Design review of a minibinder against a Tsi6 domain-containing protein

The target is a Tsi6 domain-containing protein from Azospirillum, possibly a single domain of it, and the binder is a 94-residue minibinder.

Target sequence: MPDIATTDELRRLIAQAQAGVAALARREPENSWLTSIQRQLDHVDGAARDGATRLDRADELNFGLLASHYVDDVDPALAAELHAISAATRRLFGG

Starting binder: GTIKLLEEEREITLKSGTKIKVKITAVIAPKRSIEVEVNDDGTITVKNKYKGKDEEQARERAENDADTIVPMIKRFLDKGEKEFLKEYYSNFLQ

This is the structural model for those sequences.
Amino acid sequence: MPDIATTDELRRLIAQAQAGVAALARREPENSWLTSIQRQLDHVDGAARDGATRLDRADELNFGLLASHYVDDVDPALAAELHAISAATRRLFGG
Amino acid sequence: GTIKLLEEEREITLKSGTKIKVKITAVIAPKRSIEVEVNDDGTITVKNKYKGKDEEQARERAENDADTIVPMIKRFLDKGEKEFLKEYYSNFLQ
């Protein structure tokens, strides 16, 4: 998966993942894991947009774990995006 | 045999100062699963199973997941939510 080096690159991948998660959520509108992933992506995107140096409530983020548990099976390409975002978030915001 | 991706022990320190050992294992298996057990001696066992044939990718996922799971366990225990840990797998969090 791509090496994300900047918050601009992170935001572009988040936007792509947001579209994919929204498509899954339309098919499973009561799936709370997808809703959780959406909220978490919004949170990271907001921090990246605002130029934050640390991510508020970073220890509450588990969208990478949700991807490995559920999304890997149903949409492997989307899962790869979510895993890359999770790793980049830890690296860029210091975990 | 079973392909082992990760086997490690971590220690968390609760707000109370209490130290809890968390043993984490991850293996390749036909289906993805997460099992979290609170043992009688107060230690915690996390057993992760990963579906897939790419061992390097699965190991990376296992390492990243461990970095997610351990702080979550501390967060639940600091809130006195031991019962929540027993349902962790089926009610994965918001």

The target site is almost entirely helical. It offers nonpolar Leu65 and Leu66, polar Asn62, Ser68, His69 and His83, acidic Asp59, Glu60, Asp72 and Asp73, and basic Arg90.

All structures and binding effects described here are computed predictions, not laboratory measurements. Substitutions are always in the binder, and each variant is made from and compared with the template, the best design up to that point.

1. Y50Q with N64Y is predicted to weaken binding. In the starting binder, Tyr50 on strand 4 only grazes target Ser68, and Asn64 on helix 1 only grazes target Arg90. The variant cannot be placed reliably on the target, so neither substitution can be singled out.

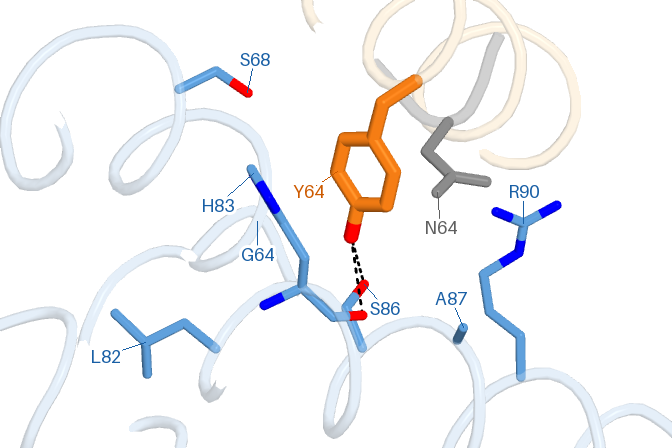
N64Y near target His83, Ala87 and Arg90, with the old side chain in gray, the new one in orange and target residues in blue. Here and below, any dashes link polar atoms that lie close in one sampled model; the text counts only contacts that most of the models share.

2. R32G with Y88P leaves predicted binding about the same. Binder loop residue Arg32 hydrogen-bonds to target Ser68 and rests against His69, which glycine merely brushes. Position 88 on binder helix 2 makes only marginal contact as either residue. The binder shifts, and its Ser33 backbone, Ile34 and Tyr50 engage target His69, perhaps offsetting the loss. The template is unchanged.

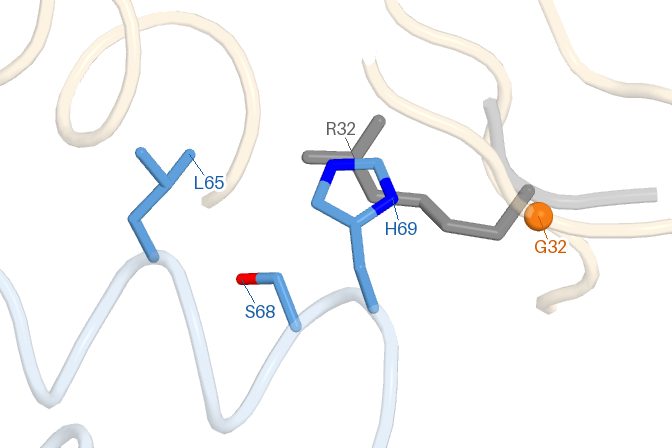
R32G beside target Leu65, Ser68 and His69.

3. Y50K with R75N is computed to be strongly unfavorable. Arg75 on binder helix 1 forms a salt bridge with target Glu60, which a short, neutral asparagine cannot reproduce. Lysine meanwhile replaces a ring lying close to target Ser68. No dependable pose emerges, and either change could be responsible.

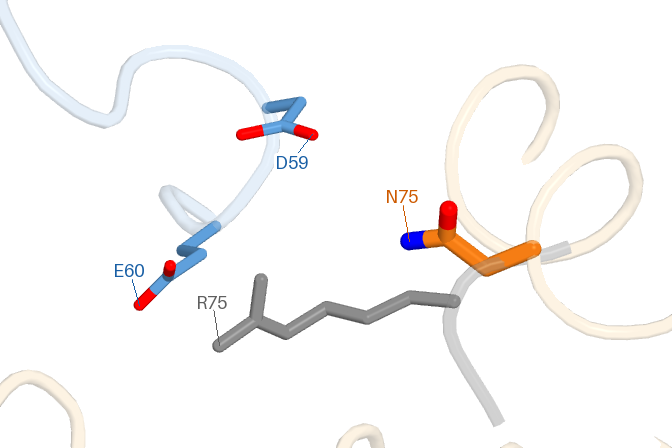
R75N with target Asp59 and Glu60.

4. Y50H with Y89F is predicted to strengthen binding greatly, and this variant becomes the template. Binder His50 now lies against target His69, while position 89 on helix 2, having lost its hydroxyl, leaves that histidine and just reaches target Leu65. Binder Ile34 and Asn48 also gain contact with His69, and Arg32 replaces Lys51 as the salt-bridge partner of target Asp73. Binder Arg61 loses its hydrogen bond to target His83, and Thr68 its contact with target Asn62. The rearrangement around His69 may explain the gain, but the credit belongs to the pair.

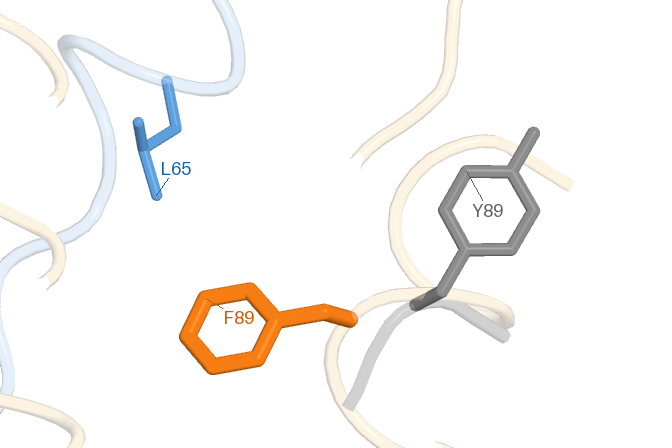
Y89F near target Leu65, with the old binder laid onto the new pose.

5. S33L with D65H is predicted to weaken binding severely. Ser33 on binder strand 3 hardly meets target His69, whereas Asp65 on helix 1 sits against target Leu65 and hydrogen-bonds to Ser68. Both replacements add bulk, and the histidine may disrupt that bond, but there is no trustworthy pose to confirm it.

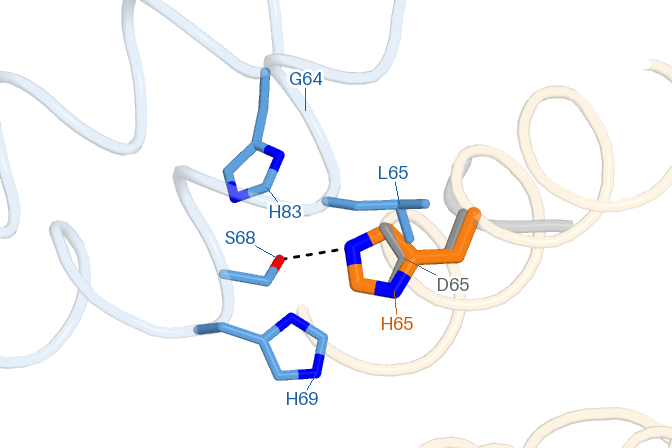
D65H among target Leu65, Ser68, His69 and His83.

6. R32G alone is computed to be favorable and is carried forward. The binder's arginine had a salt bridge to target Asp73, a hydrogen bond to the Ser68 backbone and packing against His69; glycine keeps only a light touch on His69. Binder Asn64 also stops packing against target His83. These losses do not explain the gain, though glycine may let the loop adopt a more relaxed shape.

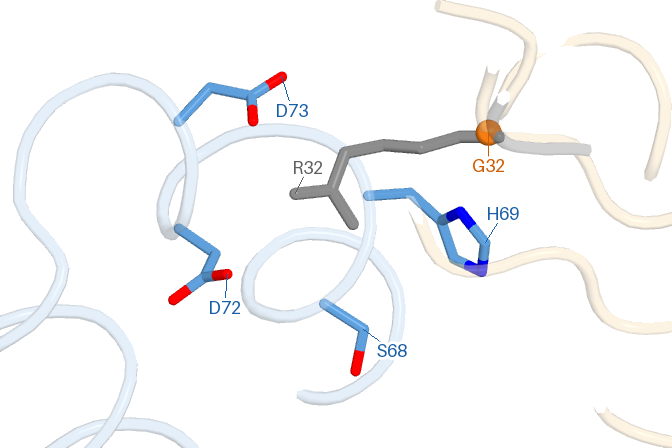
R32G with target Ser68, His69, Asp72 and Asp73.

7. N64M is predicted to weaken binding. In the template, binder Asn64 hydrogen-bonds to target His83 and Arg90. Methionine leans on His83 but makes neither bond, and new contact between binder His50 and target His69 does not appear to compensate. This part of the target seems to prefer a polar amide.

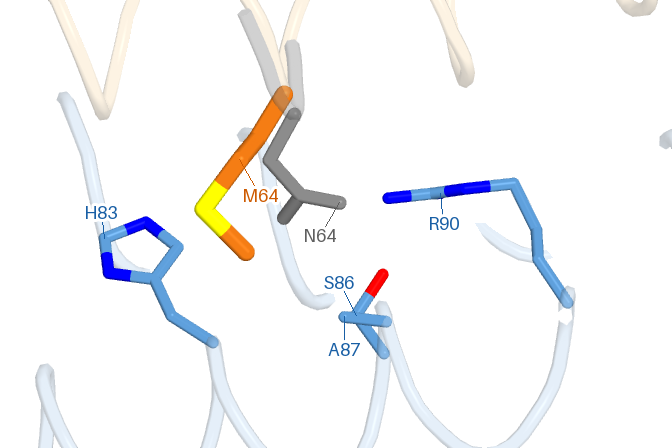
N64M facing target His83, Ser86, Ala87 and Arg90.

8. H50Y with R61Y is predicted to strengthen binding, and both enter the template. The restored binder Tyr50 lies against target His69, where His50 had been only skimming Ser68. On helix 1, Tyr61 gives up arginine's salt bridge to target Asp72, keeps contact with His83 and adds Ser68. Binder Asn64 gains packing against target His83 and Ala87, and binder Asp65 gains a hydrogen bond to His83. Closer packing may outweigh the lost charge pair, although each tyrosine's share is unknown.

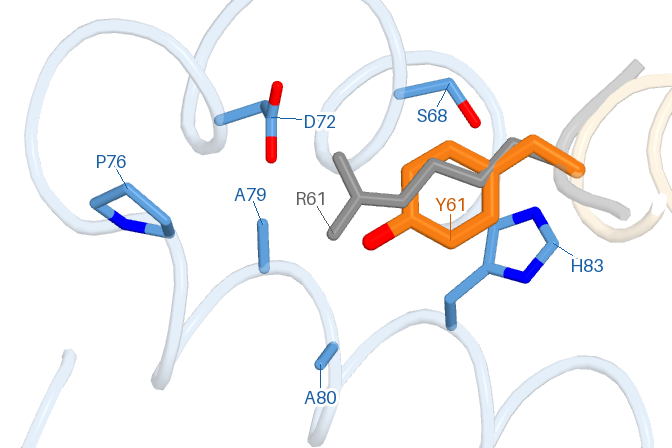
R61Y near target Ser68, Asp72 and His83.

9. P71S is computed to be unfavorable. At this position on binder helix 1, proline and serine alike scarcely reach target Asp59, so local contacts offer no explanation. Further along, binder Asn64 trades its hydrogen bond with target His83 for one with Ser86, suggesting that proline influences how the helix sits.

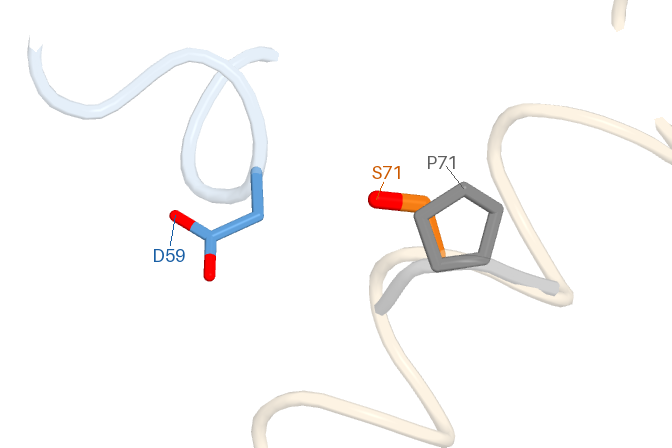
P71S next to target Asp59.

10. Y61R with D65N is predicted to weaken binding sharply. The binder loses the ring that covers target Ser68 and His83, along with the carboxylate that hydrogen-bonds to both, and its placement becomes uncertain. Earlier templates accommodate Arg61, so D65N is the likelier cause, though it is not isolated.

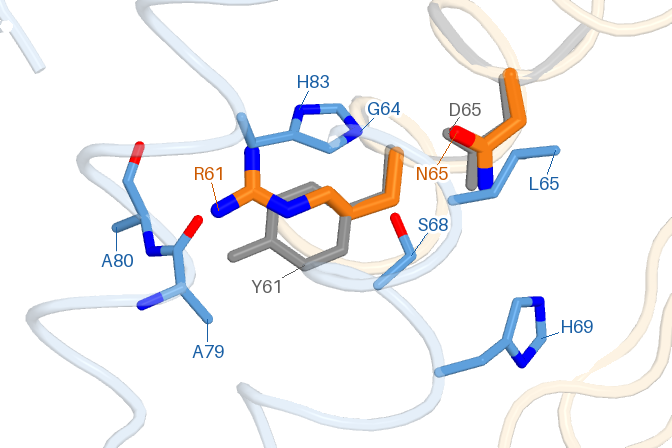
Y61R and D65N near target Leu65, Ser68 and His83, with the variant laid onto the earlier design's pose.

11. G32N with D65A is computed to be highly unfavorable. Binder Gly32 has only a glancing contact with target His69, while alanine cannot make the hydrogen bonds that binder Asp65 forms with target Ser68 and His83. No reliable complex is predicted, and reduced loop flexibility could also contribute.

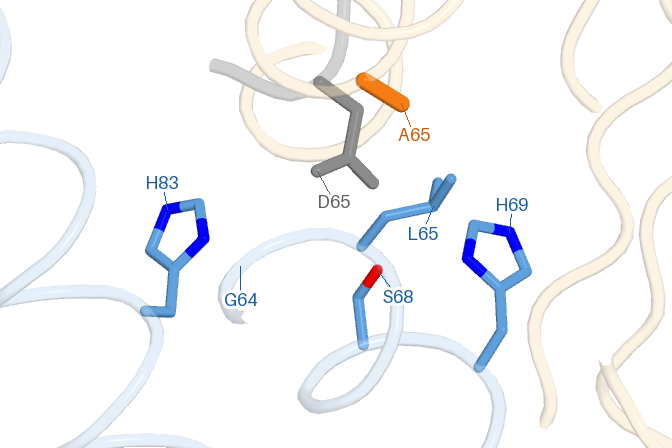
D65A with target Leu65, Ser68 and His83.

12. Y61Q with N64Y is predicted to weaken binding greatly. Glutamine removes the binder's aromatic surface against target Ser68 and His83, and a bulky tyrosine replaces the amide linking target His83 and Arg90. Both changes plausibly disturb the fit around His83, but the modelled pose is too uncertain to show how.

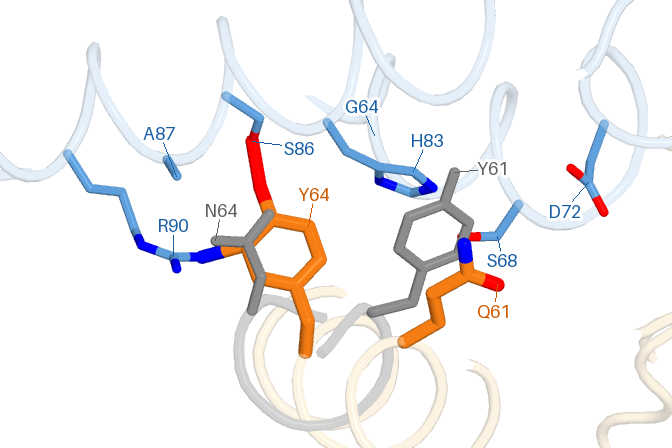
N64Y and Y61Q among target Ser68, His83, Ala87 and Arg90.

13. Y61Q with Y88R is computed to be very unfavorable. Besides the Tyr61 ring, the binder loses Tyr88, which in this template hydrogen-bonds to target Asn62. The variant finds no convincing placement, and the costs of the two substitutions cannot be separated.

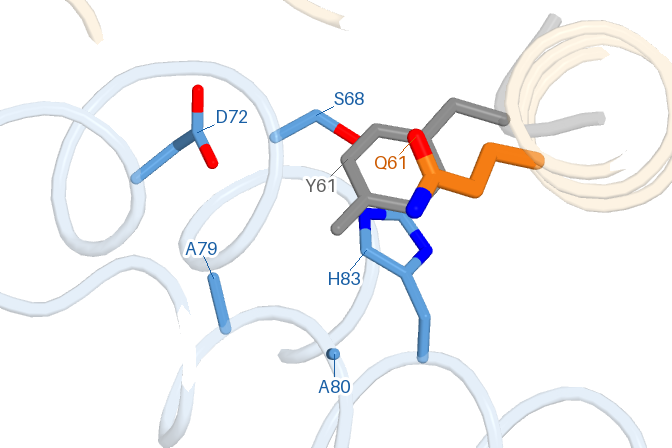
Y61Q near target Ser68, Asp72 and His83.

14. D65F is predicted to weaken binding drastically. Binder Asp65 fits against target Leu65 while bonding to Ser68 and His83. Phenylalanine cannot form those bonds and is probably too large for the space. Here a change at position 65 alone is enough to leave no credible pose.

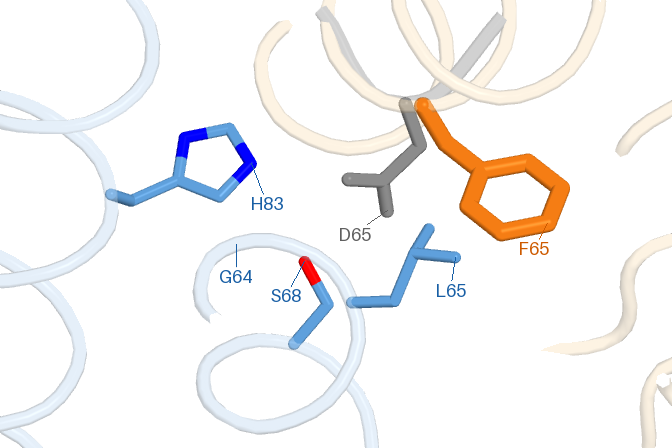
D65F with target Gly64, Leu65, Ser68 and His83, the variant laid onto the earlier design's pose.

15. D65N with P71S is computed to be strongly unfavorable. The binder has no dependable pose, and the penalty exceeds that of P71S alone, which sits at the fringe near target Asp59. Asparagine is about the size of aspartate, so the carboxylate itself appears to matter for bonding to target Ser68 and His83.

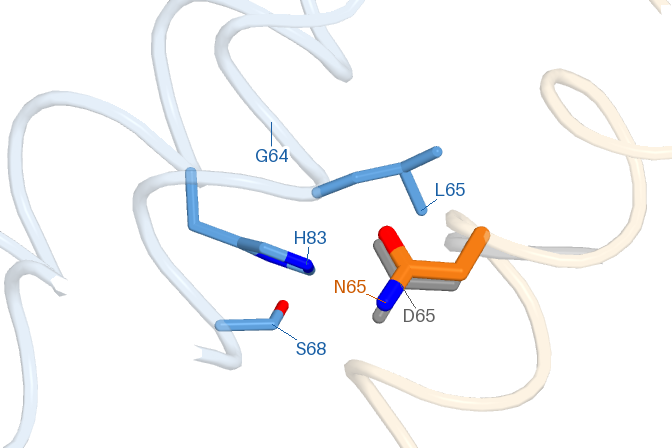
D65N beside target Leu65, Ser68 and His83, the variant laid onto the earlier design's pose.

16. K53S with N64W is predicted to weaken binding by a wide margin. Binder loop residue Lys53 forms a salt bridge with target Asp72, whereas serine makes no lasting contact. Binder Trp64 still lies against target His83 but loses the hydrogen bonds to His83 and Arg90 and the contact with Ala87. Both losses probably count, despite new packing of binder Tyr61 against target Asp72.

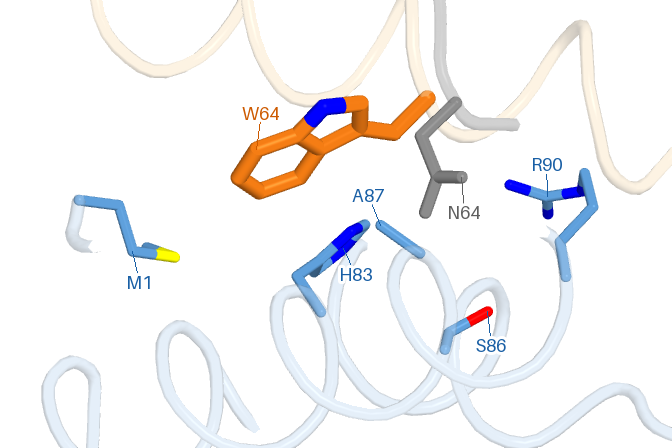
N64W near target His83, Ser86, Ala87 and Arg90.

The best design overall is variant 8, which differs from the start by R32G, R61Y and Y89F, position 50 having returned to tyrosine. Its interface is modelled with confidence, and it is predicted to bind far more strongly than the starting binder.

Final binder: GTIKLLEEEREITLKSGTKIKVKITAVIAPKGSIEVEVNDDGTITVKNKYKGKDEEQAREYAENDADTIVPMIKRFLDKGEKEFLKEYFSNFLQ

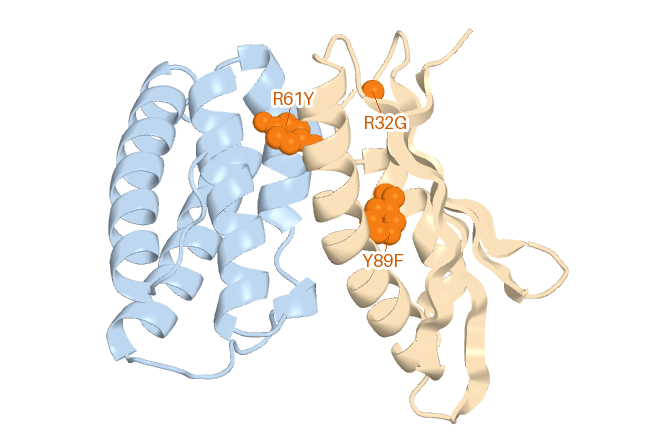
The whole final complex, with the target in pale blue, the binder in pale orange and side chains that differ from the start as orange spheres.

The predictions favor an interface carried by binder helix 1. Position 65 calls for aspartate, bonding to target Ser68 and His83; every variant that replaces it fares far worse. Position 64 suits a compact amide between target His83 and Arg90, and position 61 suits a tyrosine ring against Ser68 and His83. Proline is preferred to serine at 71, and binder Arg75 is worth keeping beside target Asp59 and Glu60.

Around this core, binder Ile34, Thr68, Ile69 and Phe92 supply nonpolar surface for target Leu65, while binder Ile34, Asn48, Tyr50 and Leu93 surround target His69. Binder Lys53 pairs with target Asp72, and Tyr88 hydrogen-bonds to target Asn62. Glycine is favored over arginine at binder position 32, whereas Phe89, like Tyr61, has support only from paired substitutions. Above all, the predictions argue against bulky side chains at 64 and any loss of the carboxylate at 65.